Editing an antibody Fv against a DUF5753 domain-containing protein

The starting design is an antibody Fv that sits on the strands and an adjoining loop of its target, a DUF5753 domain-containing protein from Actinospica acidithermotolerans. All structures and binding effects here are computed, and none is measured.

Target: MVHTVRLVGADVSLIRLHRSGSNPSRWRQEHLEVVLDSSDLFAELCGGCGLPMLERIDPYGSLMLSSAEMDQFVTELSGLRQREKARFSGELFDRIEQLARRCSADSDLQLRIDGD

Starting design: VH: QVQLVQSGAEVKKPGASVKVSCKASGYTFTDYAIHWVRQAPGQGLEWMGTIIVFPALTNYAQKFQGRVSMTRDTSTSTVYMELSSLRYEDTAVYYCARVSYRDTGYEITLYISENEYWGQGTLVTVSS VL: QSVLTQPASVSGSPGQSITISCTGTSSNIGAFDDVSWYQQHPGKAPKLMIYEVSKRPSGVSSRFSGSKSGNTASLTISGLQAEDEADYYCFSPSTNNEYVFGGGTKLTVL

Predicted complex (target, then binder):
């Protein structure tokens, strides 16, 4: 049986939101860049981590964070990285942090974290 | 069950600002959006704007663009509406109302469904 | 002040049926199938009676029905009862990226 590892991962996307134009009820989400949680490690480390923002990450749902929330996100990510440094390389955290910094610099962007 | 509890009545002078809160309980706050609607004494309902809690998106009626700000605090499950440069005609009861939305990862769609709830209203009086 | 036109008042006797109209344009009622109707008793918040033109929320009497033809939406209340006396508002998206309410209709039950 094929293991469904990616169903429990937490992929991190940098998003720009667009109005549909003439419909007040619709927005389109443009995915600018995606960091794949290929090993499901990010999702695993965030679950029950005790960090208020990262603990909200749902491997079976979605979390959206605004540009204004990026300072707290990066702070928590750094704490998680330090706590768990023995379990994985820093490359995944570096890429996620880079998206968060881009998001912080542009109020029209958001960070979307999807389970699956 | 589902409740939207708004802050108490306010009396303000012309030119001031008011910030009305709407605290949600009994449901997953981030799964819904909020319409803000006002009603002047003896008048009809008027849509002021909408805030999607997740993502944090706003859409303001053109009439209020530049004077209205809608924000939320997910840690307290509270939505805020702030109206600045108040005028006598801003005297009204201000309501928050829960609105459904669907998120496909590609498109976000607001819709009215049977799960709509309203706050009790907040009277804001603008007088000298 | 409203782009959606409703009669200012309507009256009927207990047991009768009445219809409240909501006339807009091709930029609102005509463009969307998202018309809603709200009932408001004095001093109370509005209550959703109809959504998506004709759907009733759980707990709303089957005496309330909605329909739409072209640029006009209609709310029909059959078997009028005293508690139906209230203000009624239609509500629609508009292609100018806004939502609009109708001006409201006062229903009196005589």
């Amino acid at each position: 049986m094929v293991h469904t590892v990616r169903l429990v991962g937490a992929d991190v996307s940098l998003i720009r939101l667009h109005r549909s134009g003439s419909n007040p009820s619709r927005w389109r989400q443009e995915h600018l860049e995606v960091v794949l949680d290929s090993s499901d490690l990010f999702a695993e480390l965030c679950g029950g981590c005790g960090l208020p923002m990262l603990e909200r990450i749902d491997p079976y749902g979605s979390l959206m964070l605004s540009s204004a929330e990026m300072d707290q996100f990066v702070t928590e990510l750094s704490g998680l990285r330090q706590r768990e440094k023995a379990r994985f390389s820093g490359e995944l955290f570096d890429r996620i942090e880079q998206l968060a910094r881009r998001c912080s610099a542009d109020s029209d962007l958001q960070l979307r974290i999807d389970g699956d | 069950q589902v409740q939207l509890v708004q802050s108490g009545a306010e009396v303000k002078k012309p030119g001031a600002s008011v910030k009305v809160s709407c605290k949600a309980s009994g449901y997953t706050f981030t799964d819904y959006a909020i319409h803000w609607v006002r009603q002047a004494p003896g008048q009809g309902l008027e849509w002021m704007g909408t805030i999607i809690v997740f993502p944090a998106l706003t859409n303001y009626a053109q009439k209020f663009q530049g004077r209205v700000s809608m924000t939320r605090d997910t840690s307290t499950s509270t939505v805020y509406m702030e109206l600045s440069s108040l005028r006598y005609e801003d005297t009204a009861v201000y309501y928050c109302a829960r609105v459904s939305y669907r998120d496909t990862g590609y498109e976000i769609t607001l819709y009215i469904s049977e799960n709509e709830y309203w706050g009790q209203g907040t009277l804001v009086t603008v007088s000298s | 002040q409203s782009v959606l036109t409703q009669p200012a008042s309507v009256s009927g006797s207990p047991g009768q049926s009445i219809t409240i109209s909501c006339t807009g344009t091709s930029s609102n009622i005509g463009a969307f199938d998202d018309v809603s109707w709200y009932q408001q008793h004095p001093g109370k918040a509005p209550k959703l009676m109809i959504y998506e033109v004709s759907k009733r929320p759980s707990g709303v009497s089957s005496r309330f029905s909605g329909s739409k033809s072209g640029n006009t939406a209609s709310l029909t209340i059959s078997g009028l009862q005293a508690e139906d006396e209230a203000d009624y508002y239609c509500f629609s998206p508009s292609t100018n990226n806004e939502y609009v309410f109708g001006g409201g209709t006062k229903l009196t039950v005589l």

HC and LC mark the binder's heavy and light chains, and numbering is sequential along each chain. CDR-H3 runs beside a target strand, with HC Y106, I108 and L110 pairing backbone to backbone with target Q29, W27 and S25. HC D103 and E107 form salt bridges with target R112 and R26. CDR-H2 covers a largely hydrophobic patch of target L17, W27, L63 and M64, while the light chain meets the target loop from G21 to S25.

Each candidate is made from the running best and compared with it.

Q: What does HC T109→S do in CDR-H3?

A: It ranks about the same and is not kept. Threonine only grazes target S25 and R26, as does serine, so the deleted methyl group seems to contribute little.

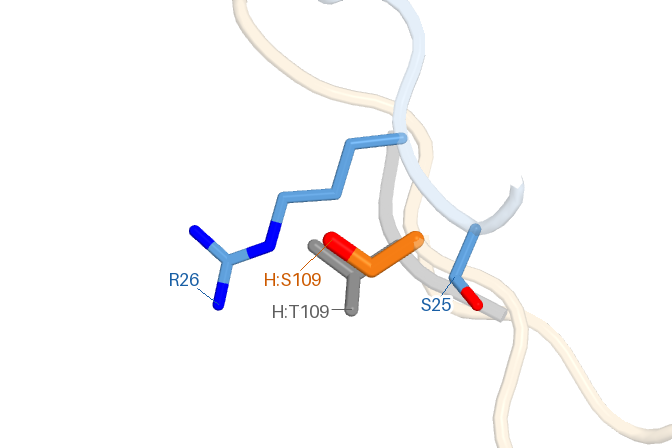
HC T109→S near target S25 and R26, with the old side chain gray, the new one orange and target residues blue. Dashes in these pictures mark polar contacts in a single prediction; the discussion ignores those that don't recur across predictions.

Q: How does HC P55→I fare in CDR-H2?

A: It ranks better and becomes the running best. Proline rests against target L17 and M64, whereas isoleucine keeps only M64. The contacts do not explain the gain, though a branched hydrophobic side chain is chemically at home on this patch.

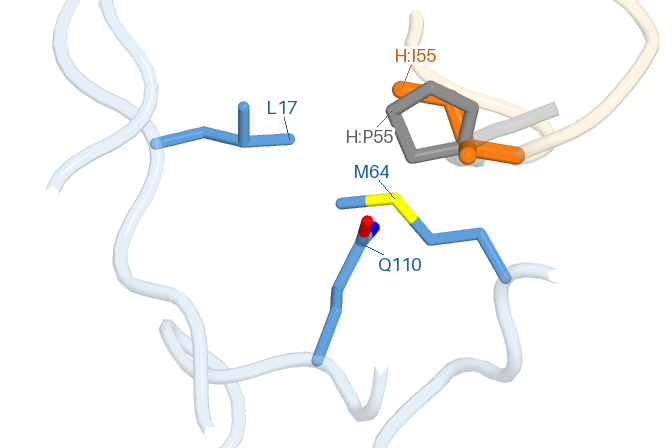
HC P55→I with target L17, M64 and Q110.

Q: What comes of HC L57→F + HC T58→I + HC I108→V + LC Y99→G?

A: The candidate ranks far lower and is dropped. Its placement on the target is uncertain, so new contacts cannot be read. Previously, HC L57 and I108 both lay against target W27, HC T58 skimmed target R19, and LC Y99 held target P24 and S25. Glycine removes a whole aromatic ring, but no single edit can be blamed.

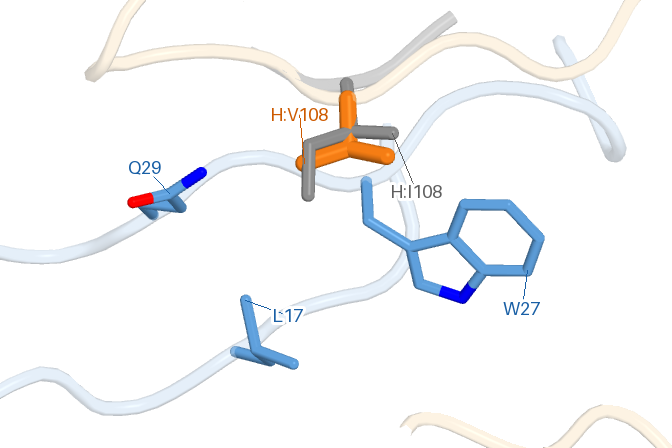
HC I108→V with target L17, W27 and Q29.

Q: What about HC E107→P in CDR-H3?

A: This is predicted to weaken binding greatly, and the running best stays. Glutamate forms a salt bridge with target R26, while the proline version has no reliable modelled position. Proline removes the charge and constrains the backbone between two strand-pairing residues, and either effect could be responsible.

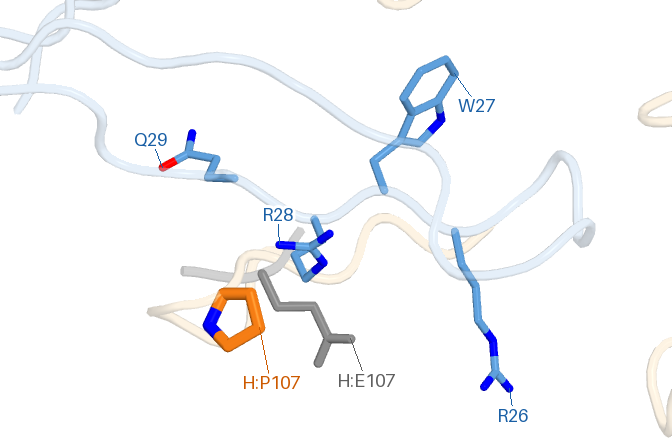
HC E107→P beside target R26, W27, R28 and Q29.

Q: How does LC N97→D compare in CDR-L3?

A: Its rank is essentially unchanged, and it is not adopted. Asparagine lightly brushes target R19, N23 and P24. Aspartate makes a salt bridge with target R19 and contacts G21. The new charge pair may only just repay the cost of shedding water.

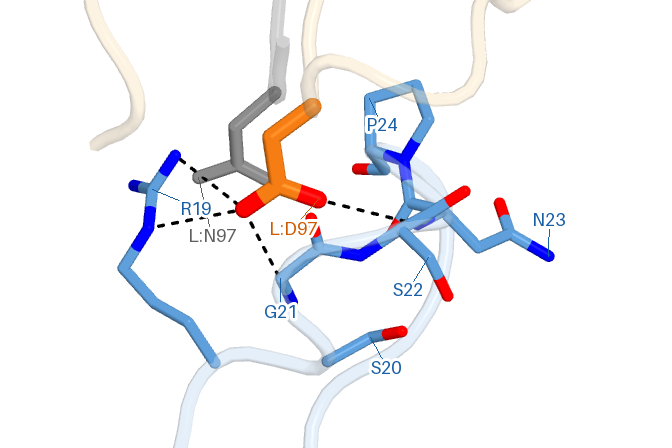
LC N97→D with target R19 and the loop from S20 to P24.

Q: What happens with HC N59→Q + HC D103→Y + HC Y106→G + LC F32→W?

A: The result is far inferior by the score and is discarded. No dependable complex emerges. In the running best, HC N59 hydrogen-bonds to target R19, HC D103 engages target Q29 and R112, HC Y106 pairs with target Q29 and leans on H31, and LC F32 meets target N23. Losing the acid or loosening the strand with glycine could hurt, but the edits are not separated.

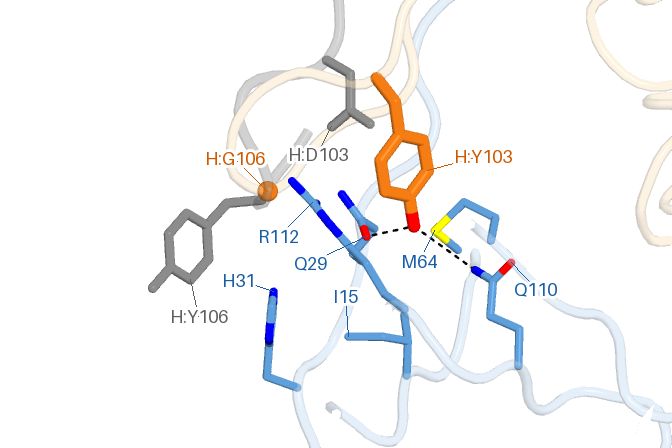
HC D103→Y + HC Y106→G near target Q29, H31 and R112.

Q: What does HC F54→Y do in CDR-H2?

A: Predicted affinity is about level, so phenylalanine stays. Either ring sits against target M64, and the added hydroxyl finds no evident partner. Elsewhere, LC N97 gains a hydrogen bond to the backbone of target N23, without a clear benefit.

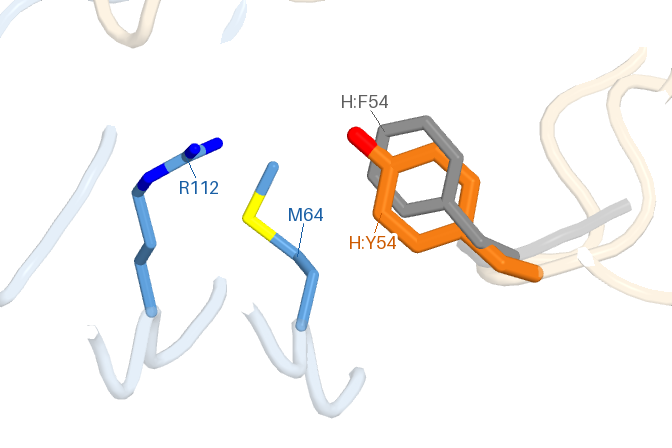
HC F54→Y with target M64 and R112.

Q: And HC F54→M at the same position?

A: It is predicted to strengthen binding and is carried forward. Phenylalanine contacts target M64 in the running best, while methionine reaches L63 as well. HC I55 also gains target L65 and Q110, and HC R72 forms a salt bridge with E69 on a target helix. A flexible hydrophobic side chain may let CDR-H2 settle more closely than a rigid ring does.

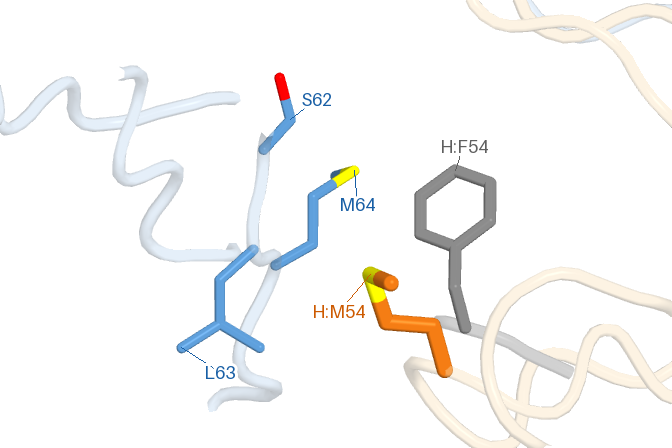
HC F54→M with target S62, L63 and M64.

Q: How does HC I52→L + HC Y106→R + HC L110→Y + LC T95→S fare?

A: It ranks higher, and all four edits enter the running best. HC L52 gives up isoleucine's contact with target W27. HC R106 retains the backbone pairing with target Q29, and HC Y110 keeps leucine's contacts with target S25 and W27. LC S95 makes a backbone hydrogen bond with target S22, where threonine simply rested.

Elsewhere, LC N97 pairs with the backbone of target S22, HC I55 reaches target S66, and HC E107 lies closer along target R26, while HC I108 loses its packing against target W27. A firmer hold on the loop may help, but no edit can be credited alone.

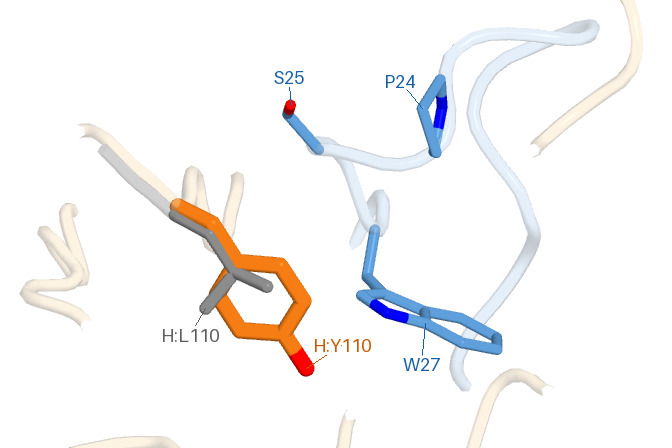
HC L110→Y with target P24, S25 and W27.

Q: What is the effect of HC Y110→F?

A: The two rank about equally, and tyrosine remains. Phenylalanine preserves the backbone pairing with target S25 and the packing against S25 and W27, which suggests that the hydroxyl is dispensable.

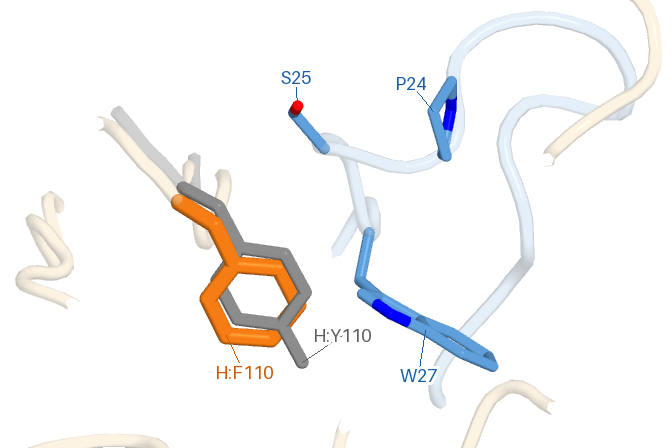
HC Y110→F with target P24, S25 and W27.

Q: What follows from HC I55→D + HC T58→F + HC E107→Q + LC S94→W?

A: Predicted affinity is much lower, so none is kept. The candidate cannot be placed with confidence. Aspartate puts a charge where HC I55 covered target M64, L65, S66 and Q110, and glutamine cannot sustain the salt bridge from HC E107 to target R26. HC T58 and LC S94, formerly at the fringe of the interface, both become bulky. Any of these could contribute.

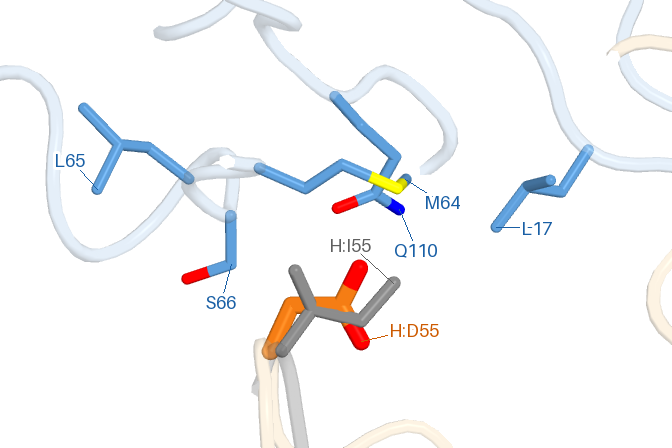
HC I55→D laid onto the earlier design's pose, with target L17, M64, L65, S66 and Q110.

Q: How does LC Y99→T fare in CDR-L3?

A: It ranks far worse and is set aside. Tyrosine lies against target P24 and S25 and hydrogen-bonds to S25, whereas threonine hardly reaches P24. Aromatic rings stack well on proline, and a short side chain appears unable to supply either that surface or the distant hydroxyl.

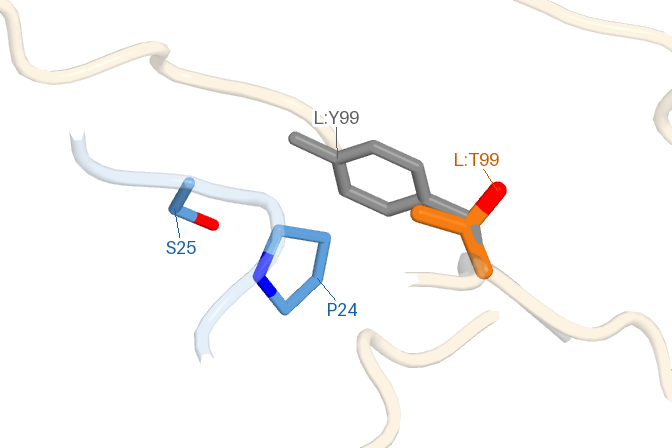
LC Y99→T with target P24 and S25.

Q: What about HC M54→N + HC R106→Y + HC I108→L + LC E98→P?

A: This candidate ranks much lower and is not kept. Polar HC N54 only skims target M64 and E69, giving up methionine's hold on L63 and M64. HC Y106 and L108 preserve the strand pairing, with leucine's side chain facing target L17 and W27 instead of Q29. LC P98 meets target P24 more fully than glutamate did.

HC N59 gains a hydrogen bond to the backbone of target P24. However, HC Y110 loses target W27, LC P93 loses target P24, and LC N97 loses its pairing with target S22. Intact strand pairing evidently does not suffice.

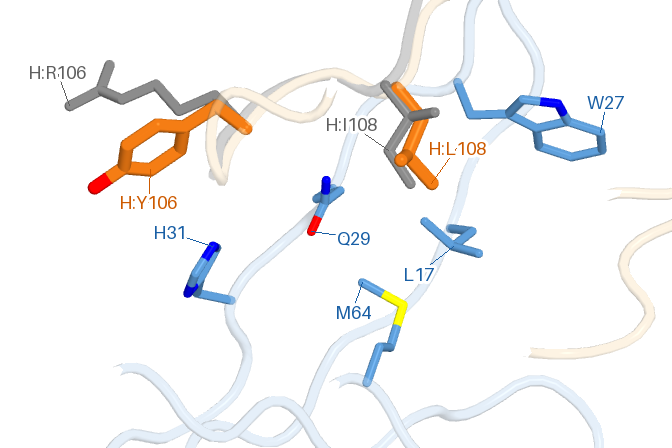
HC I108→L + HC R106→Y with target L17, W27, Q29, H31 and M64.

Q: How does HC M54→N + HC I108→L + LC E98→A + LC Y99→L compare?

A: It is predicted to weaken binding sharply, and the running best stands. HC N54 and L108 behave as in the previous candidate, and again HC N59 gains target P24 while HC Y110 loses target W27. LC A98, like glutamate, is marginal to target P24. LC L99 lacks tyrosine's packing and hydrogen bond, merely brushing target S25. The shared heavy-chain edits are suspects, but losing the tyrosine could also account for the drop.

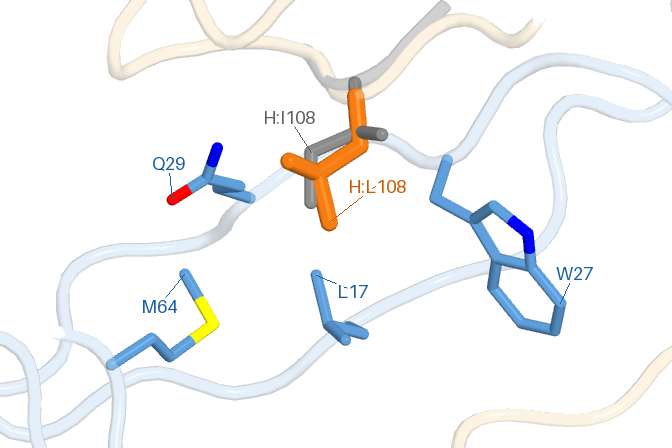
HC I108→L with target L17, W27, Q29 and M64.

Q: What does HC I55→W do?

A: It ranks far below the running best, so isoleucine stays. Isoleucine spans target M64, L65, S66 and Q110, while tryptophan retains only M64. The large, flat ring probably fits this site poorly despite being hydrophobic.

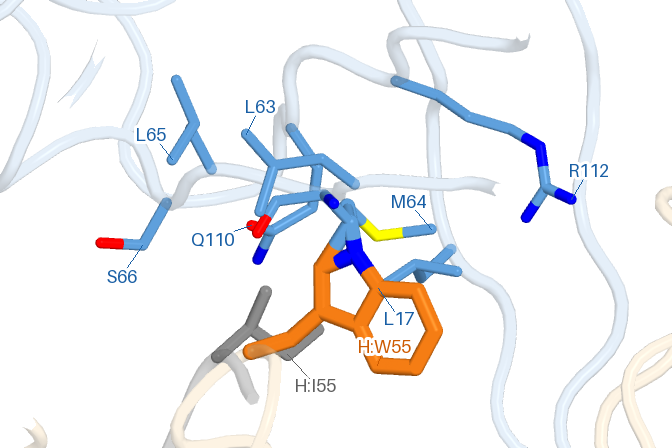
HC I55→W with target M64, L65, S66 and Q110.

Q: What does HC Y110→W do?

A: It is inferior by the score and is not adopted. Tryptophan keeps tyrosine's contacts with target S25 and adds a hydrogen bond to the backbone of P24, but loses W27. Since phenylalanine keeps W27 and holds its rank, that hydrophobic contact seems worth more than the new bond.

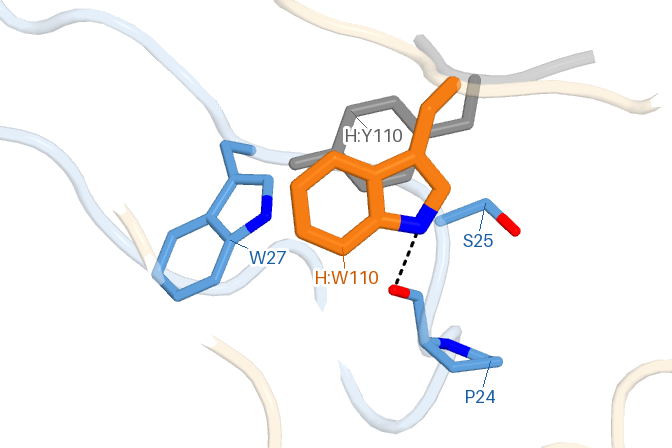
HC Y110→W with target P24, S25 and W27.

The overall best carries HC I52→L + HC F54→M + HC P55→I + HC Y106→R + HC L110→Y + LC T95→S. It ranks far better than the start, and its interface is predicted with confidence.

Final design: VH: QVQLVQSGAEVKKPGASVKVSCKASGYTFTDYAIHWVRQAPGQGLEWMGTILVMIALTNYAQKFQGRVSMTRDTSTSTVYMELSSLRYEDTAVYYCARVSYRDTGREITYYISENEYWGQGTLVTVSS VL: QSVLTQPASVSGSPGQSITISCTGTSSNIGAFDDVSWYQQHPGKAPKLMIYEVSKRPSGVSSRFSGSKSGNTASLTISGLQAEDEADYYCFSPSSNNEYVFGGGTKLTVL

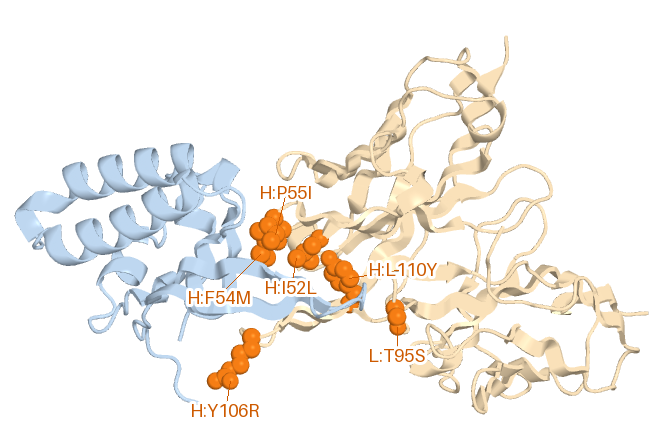
The whole final complex, with the target pale blue, the binder pale orange and side chains that differ from the start as orange spheres.

For this target, the predictions favor a CDR-H3 whose positions 106, 108 and 110 pair with the backbone of target Q29, W27 and S25. They favor glutamate at HC 107 facing target R26, and tyrosine or phenylalanine at HC 110 against target W27. The best design also keeps HC D103 opposite target R112 and HC L57 over target L17 and W27, though neither is tested alone.

Around target L63 to S66, they favor medium-sized hydrophobic side chains, with methionine at HC 54 and isoleucine at HC 55. At the target loop, they favor tyrosine at LC 99 against P24 and S25.

The predictions argue against proline at HC 107, tryptophan at HC 55 or 110, and a short side chain such as threonine at LC 99. Asparagine at HC 54 and aspartate at HC 55 also look unfavorable, although that evidence comes only from combined edits.